# Design review: a nanobody against a YCII-related domain

A tryptophan on a strand, beside a run of glycine and alanine, marked the hydrophobic floor of this site on a YCII-related domain-containing protein from Streptosporangiaceae. All structures and changes in binding described here were computed, not measured.

Target sequence: MRYLVSVIDDKSNPGSTDRQPAISAFNERLIAEGYWVFAGGLADTDAATVIDNRGEQAVFSDGPFVESKEYLAGVWVWEAPDLDVALKLAAEASKVCDRKIEVRPFQ

Starting nanobody: QVQLQESGGGLVQPGGSLRLSCAASGFAPYLQSVGWFRQAPGKEREFVAASSWSGGTTNYADSVKGRFTISTDNAKNTVYLQMNSLNSGDTAVYYCAADLGFFGDLSDENNYNYWGQGTQVTVSS

Folding the sequences together gives this model.
């Protein structure tokens, strides 16, 4: 089963910026154990654009679709046998990243 | 493990151009960040350029902005550094660096776990 695993940062309580070596080691483990499908860091939310073209004219808005102190800093996609395994890995990922993690199953 | 191999260094006249290549193997498809660093004789290694592997984020040292361009070729697991308008201050050993992490300060050499052996670039008349 596949899971979207979101790394959440917080403008009022930001995660440490020196975590890349620890995240790299965690990624090596995910790859070696067959969980890793995709990983990607995201640009700042001010690089986001929202497009709404459901009406007569397209509306392009700068910034994220919702204003929040919390935002996605990065994402993984994991292949894991069940949610219990994904949640155990996510608990480790939260310490590794020094950030909140959201696990959301794909349908 | 990721292995990195630089190529394309050499002797060039001032104002000339070189293209450095860095071929990645092993866990190369999983790389999230790449960078170029350089070290001149008697100096500390310094940041040159970095990119997210997707190319969505790029950083350049002030001394190379507008002259150097970093790029990636996902199909070949290769990163490039196009160096134009070279001057004597660009003489150094150039190192390719990469990492599996996807955030942090891309200009900080301590955030890269994998390094090539270096390729010499010499700018002289």
């Amino acid at each position: 089963m596949r899971y979207l695993v979101s790394v959440i940062d917080d403008k009022s309580n930001p995660g440490s910026t020196d975590r890349q070596p620890a995240i790299s080691a965690f990624n090596e483990r995910l790859i070696a154990e067959g969980y890793w499908v995709f990983a990607g860091g995201l640009a700042d939310t001010d690089a986001a654009t929202v497009i709404d073209n459901r009406g007569e004219q397209a509306v392009f808005s700068d910034g994220p679709f919702v204003e929040s102190k919390e935002y996605l800093a990065g994402v993984w996609v994991w292949e894991a046998p069940d949610l219990d395994v994904a949640l155990k890995l996510a608990a480790e990922a939260s310490k590794v990243c020094d950030r909140k993690i959201e696990v959301r199953p794909f349908q | 493990q990721v292995q990195l191999q630089e190529s394309g260094g050499g002797l060039v006249q001032p104002g000339g151009s070189l293209r450095l290549s860095c071929a990645a193997s092993g866990f190369a498809p999983y790389l999230q960040s790449v960078g170029w660093f350089r070290q001149a004789p008697g100096k500390e290694r310094e940041f040159v350029a970095a990119s997210s592997w997707s190319g969505g984020t790029t950083n350049y040292a002030d001394s190379v902005k507008g002259r150097f361009t970093i790029s990636t070729d996902n199909a070949k697991n290769t990163v490039y550094l196009q160096m134009n308008s070279l001057n004597s201050g660009d003489t150094a050993v150039y190192y390719c660096a990469a990492d599996l992490g996807f955030f942090g300060d891309l200009s900080d050499e301590n955030n890269y776990n994998y390094w090539g052996q270096g390729t010499q670039v010499t700018v002289s008349s």

Numbering is sequential along each chain, with no antibody scheme. Initially, the binder's CDR3 placed F102 against that tryptophan, target W76, and followed the target helix bearing Q20, S24 and E28. CDR1 met target I31, W36 and A39.

## 1. Q32S

The Q32S mutant was predicted to bind on par with the starting design, which remained the current lead. In CDR1, glutamine had rested against target A39 and hydrogen-bonded to its backbone. The shorter serine made no lasting contact, suggesting that this bond contributed little.

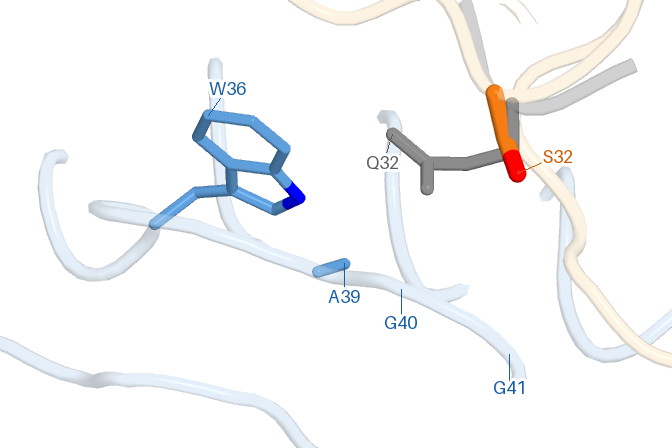
Q32S beside target W36, A39, G40 and G41, with the old side chain gray, the new one orange and target residues blue. In every panel, a dashed line is a polar contact in that particular model; the discussion ignores those that don't recur across predictions.

## 2. G101A

The binder bearing G101A was modelled to stick worse than the current lead. The backbone of this CDR3 glycine had hydrogen-bonded to target Q20, whereas the mutant could not be placed reliably. Even a methyl group may have crowded the site or restricted the loop.

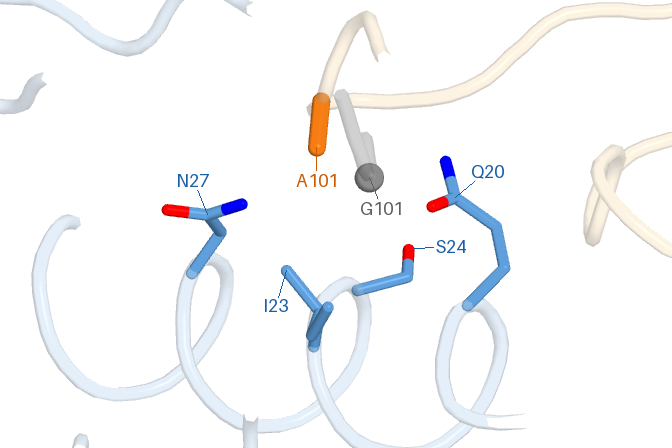
G101A beside target Q20, I23, S24 and N27.

## 3. Y30N

Carrying Y30N, the binder was essentially unchanged in predicted binding, and the replacement was not kept. Asparagine lay against target I31 and W36 just as the CDR1 tyrosine had, so a large ring seemed unnecessary.

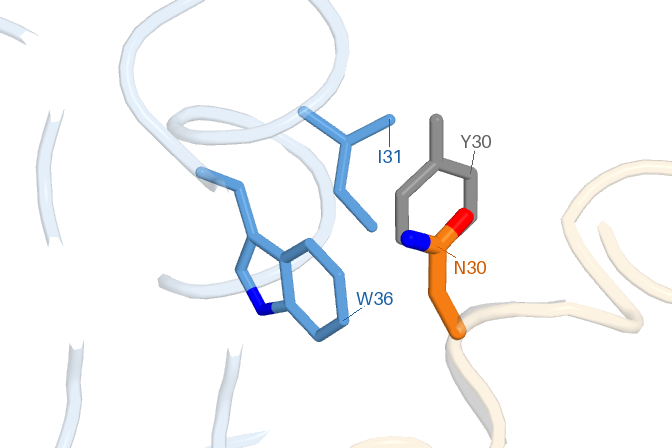
Y30N beside target I31 and W36.

## 4. P29I+G101S

With P29I+G101S applied, binding was expected to weaken greatly. CDR1's P29 had made no persistent contact, while binder G101 had bonded to target Q20. No dependable pose emerged. Losing proline's rigidity or glycine's freedom could have reshaped either loop, but the effects were not separated.

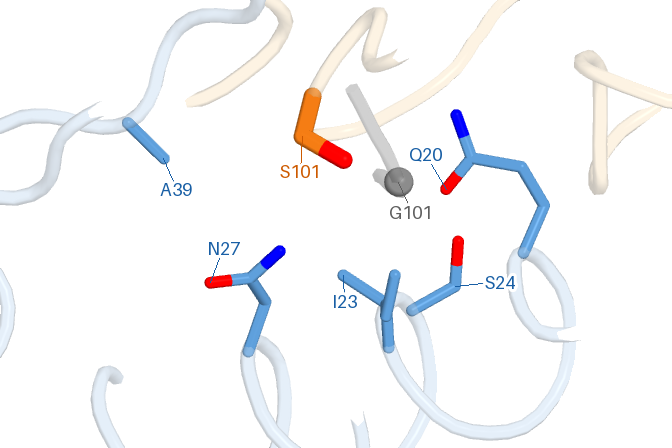
G101S beside target Q20, I23, S24, N27 and A39.

## 5. Y30L

In short, Y30L gave worse predicted binding. Tyrosine had covered target I31 and W36, while the leucine mutant's placement was uncertain. Since asparagine had been tolerated, lost polarity seemed a likelier cause than lost size.

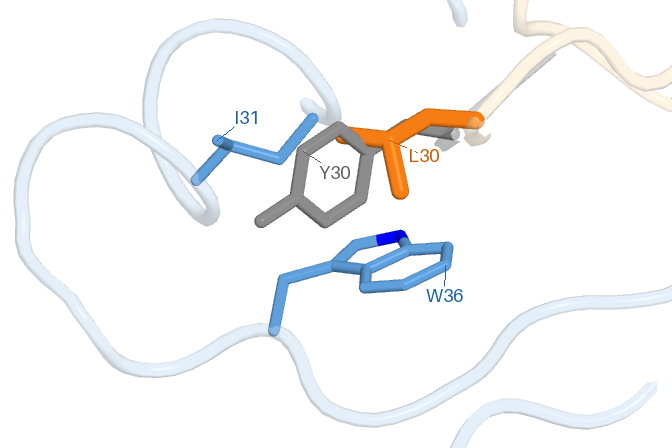
Y30L beside target I31 and W36.

## 6. Y30W+L100R

The Y30W+L100R mutant was predicted to bind far more weakly than the current lead. Binder Y30 had met target I31 and W36, and CDR3's L100 had lain along target S24, N27 and E28, its backbone bonding to N27. The mutant found no convincing placement. Either the bulky indole or the long, charged arginine could have been responsible.

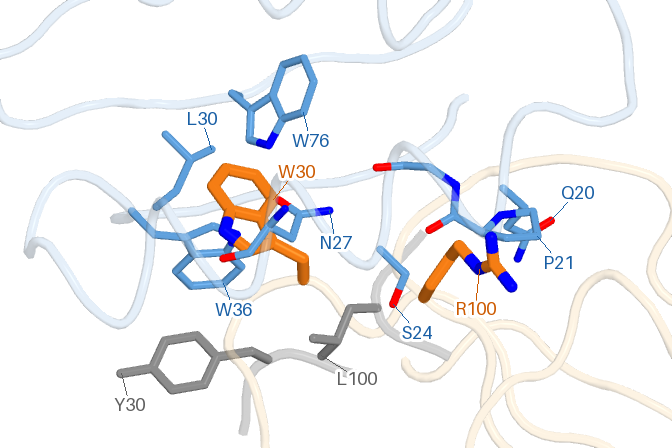
Y30W+L100R laid onto the earlier pose, with target residues including S24, N27 and W36.

## 7. L106I

The binder bearing L106I was modelled to stick better and became the current lead. This CDR3 leucine had only grazed target Q20, and isoleucine made no regular contact. Elsewhere, binder D99 gained a hydrogen bond to target Q20, and binder L100 stopped packing against target N27. Branching nearer the backbone may have helped indirectly by adjusting the loop.

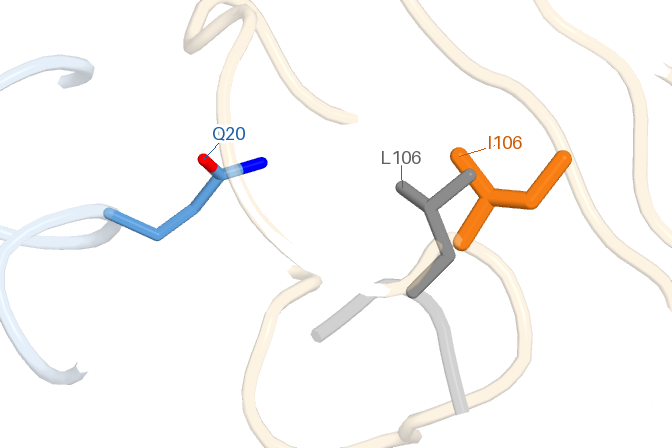
L106I beside target Q20.

## 8. F103L

Carrying F103L, the binder improved in predicted binding, and the replacement joined L106I in the current lead. The CDR3 phenylalanine had touched target V7, I23, A73 and G74. Leucine met target I23, A73, C97 and R99 and kept the backbone bond to Q20. A smaller, nonplanar hydrophobe perhaps fitted this space between helix and strand more comfortably.

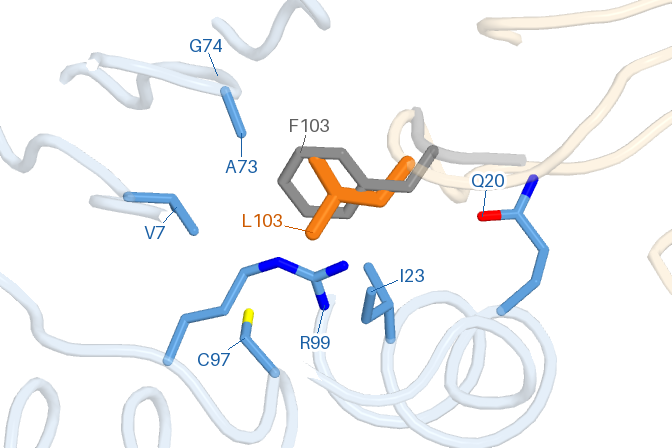
F103L among target V7, Q20, I23, A73, G74, C97 and R99.

## 9. G101R

With G101R applied, binding was expected to weaken sharply. Arginine hydrogen-bonded to target Q20, as glycine's backbone had, and reached target A39, but the nanobody shifted. Although binder F102 gained a backbone bond to A39, binder Q32 lost its hold there, and binder D99 lost its bond to target S24. Making room for arginine apparently cost more than it returned.

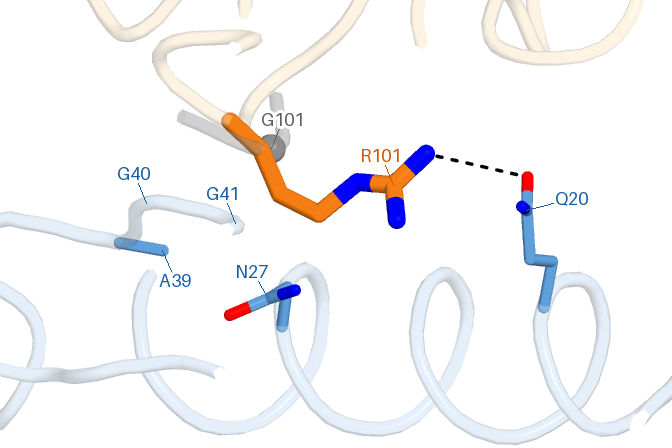
G101R beside target Q20, N27 and A39, with the old binder laid onto the new pose.

## 10. Y114M

The prediction for Y114M was, in brief, much worse binding. This CDR3 tyrosine had pressed against target E28 and hydrogen-bonded to it. Methionine, which cannot donate such a bond, made no stable contact. The pose moved and binder F27 left target E28 and I31, suggesting that tyrosine had also helped position CDR1.

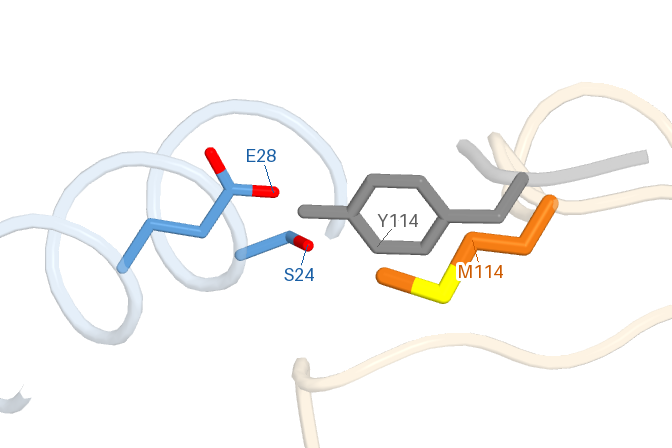
Y114M beside target S24 and E28.

## 11. F102L+L103M

The F102L+L103M mutant was predicted to bind more weakly than the current lead. At binder position 102, leucine kept target A39, G40 and W76 and formed a backbone bond with G41, but lost the ring's packing against V7, G41 and G74. Methionine at 103 traded target I23 for V7, and the backbone of binder Q1 bonded to target E28. Thinner coverage of the strands was a plausible cause, though neither replacement was tested alone.

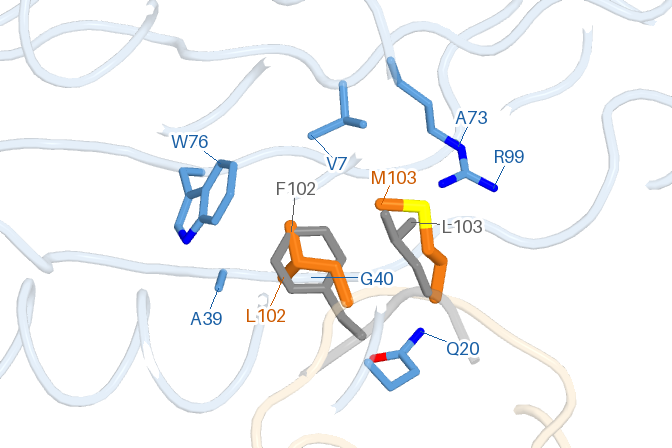
F102L+L103M among target V7, Q20, A39, G40, A73, W76 and R99.

## 12. F102Y

The binder bearing F102Y was modelled to stick less well. Of phenylalanine's broad footprint, tyrosine retained only target G41. Binder Q32 and L100 lost their hydrogen bonds to target A39 and N27, respectively, despite new contacts elsewhere with target S24 and E28. The hydrophobic floor probably accommodated the added hydroxyl poorly.

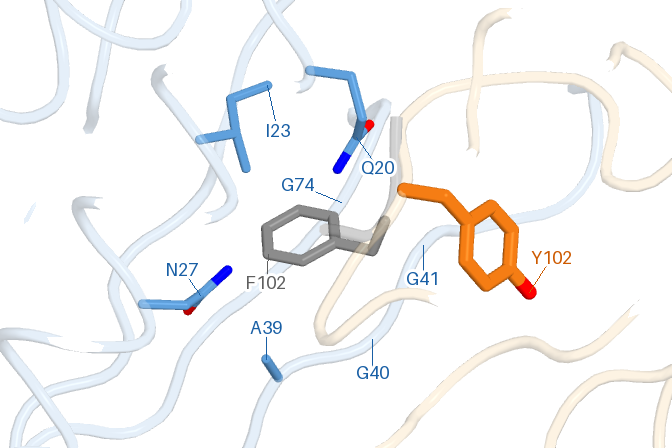
F102Y with target residues including A39, G40, G41 and G74.

## 13. Y30F

Carrying Y30F, the binder was severely impaired in predicted binding. Tyrosine had leaned on target I31 and W36, and removing only its hydroxyl left no trustworthy pose. This again suggested a preference for polarity, although the contacts showed no hydrogen bond to explain it.

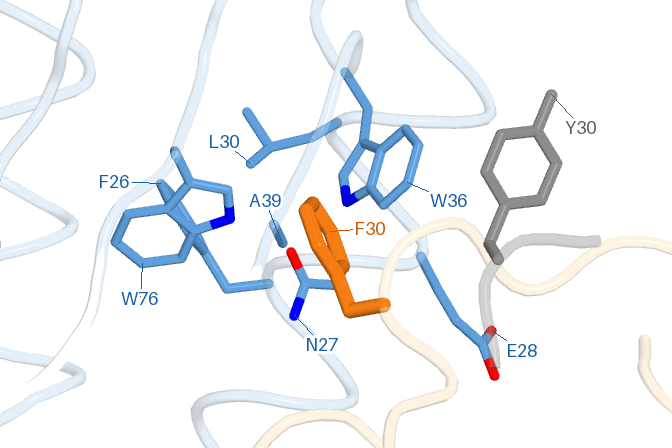
Y30F laid onto the earlier pose, with target residues including N27, E28 and W36.

## 14. Y30H+N113T

With Y30H+N113T applied, binding was expected to strengthen, and both replacements entered the current lead. Histidine kept tyrosine's contacts with target I31 and W36, while threonine in CDR3 kept asparagine's hydrogen bond to target S24. Binder L100 additionally reached target I31. A compact polar ring fitted the pattern at position 30, but neither replacement could be credited alone.

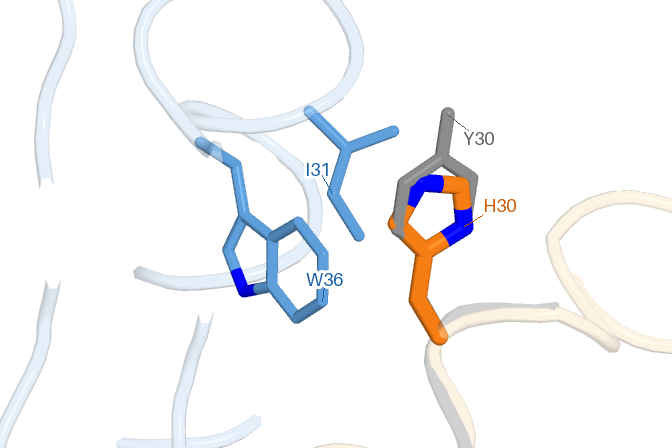
Y30H beside target I31 and W36.

## 15. N111G

Put briefly, N111G gave worse predicted binding. The CDR3 asparagine had rested on target Q20, whereas glycine bonded to it through the backbone. Binder F102 gained target V75, binder L103 traded target A73 for V7, and binder L100 left target S24. These mixed changes offered no clear explanation, though glycine may have loosened the loop.

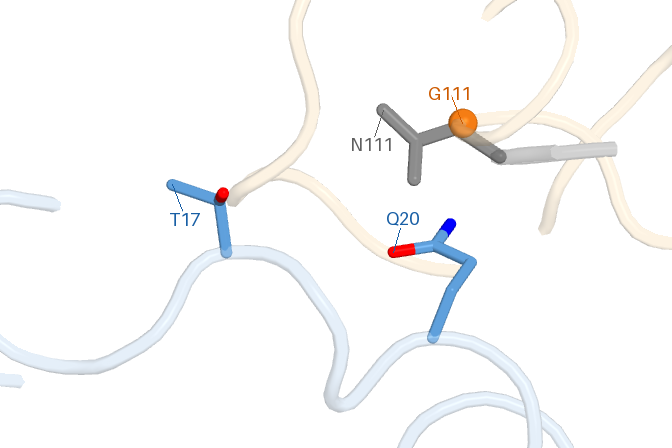
N111G beside target T17 and Q20.

## 16. H30L+Q32M

The H30L+Q32M mutant was predicted to bind much more weakly than the current lead. Leucine still touched target I31 and W36. Methionine touched target A39 without glutamine's hydrogen bond, and binder L100 lost target I31. Earlier results with Y30L and Q32S cast suspicion on leucine, but methionine's share remained unknown.

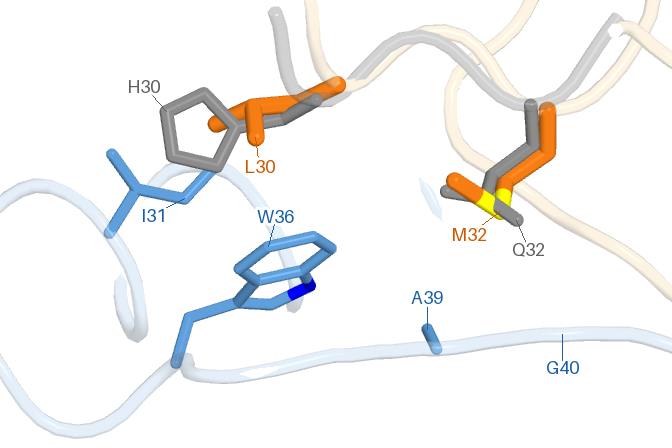
H30L+Q32M beside target I31, W36, A39 and G40.

## 17. G101P

The binder bearing G101P was modelled to stick worse than the current lead. Proline lost glycine's backbone bond to target Q20 and merely brushed Q20 and G41. Binder F27, Q32 and L100 also lost some packing, while binder Y114 gained target S24. Proline's constrained backbone and missing amide hydrogen probably suited this position poorly.

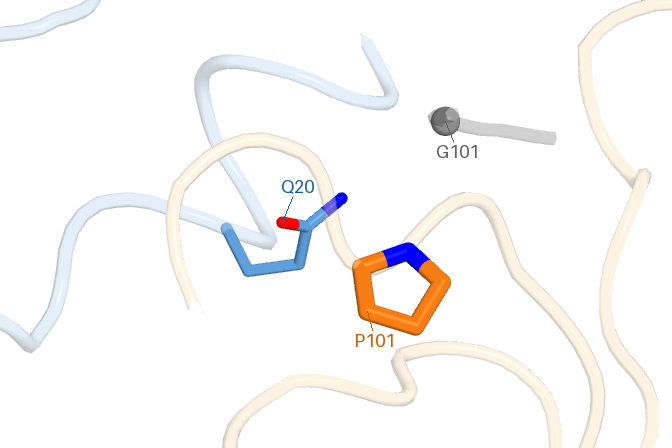
G101P beside target Q20, with the old binder laid onto the new pose.

## The final design and the target's preferences

The best design carried Y30H+F103L+L106I+N113T. It was predicted to bind far better than the starting nanobody, with moderate confidence in the modelled interface.

Final nanobody: QVQLQESGGGLVQPGGSLRLSCAASGFAPHLQSVGWFRQAPGKEREFVAASSWSGGTTNYADSVKGRFTISTDNAKNTVYLQMNSLNSGDTAVYYCAADLGFLGDISDENNYTYWGQGTQVTVSS

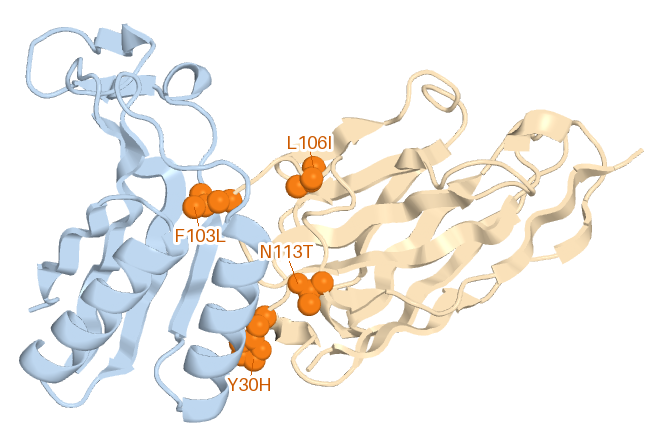
The final complex, with the target pale blue, the binder pale orange and side chains that differ from the start as orange spheres.

The predictions favored a hydrophobic CDR3 core, with phenylalanine at binder position 102 over target V7, W76 and the glycine-rich strands, and leucine at 103 against target I23, A73 and R99. Glycine at 101 outperformed every alternative tried. Along the target helix, binder L100 supplied packing, while binder D99, T113 and Y114 supplied hydrogen bonds to the face formed by target Q20, S24 and E28. Isoleucine was preferred at binder position 106, apparently indirectly, and asparagine over glycine at 111.

In CDR1, the predictions favored histidine, asparagine or tyrosine at 30, each able to meet target I31 and W36 while carrying a polar group, and tolerated serine at 32. They argued against leucine or phenylalanine at 30, a side chain at 101, an added hydroxyl at 102, and giving up the hydrogen-bonding tyrosine at 114.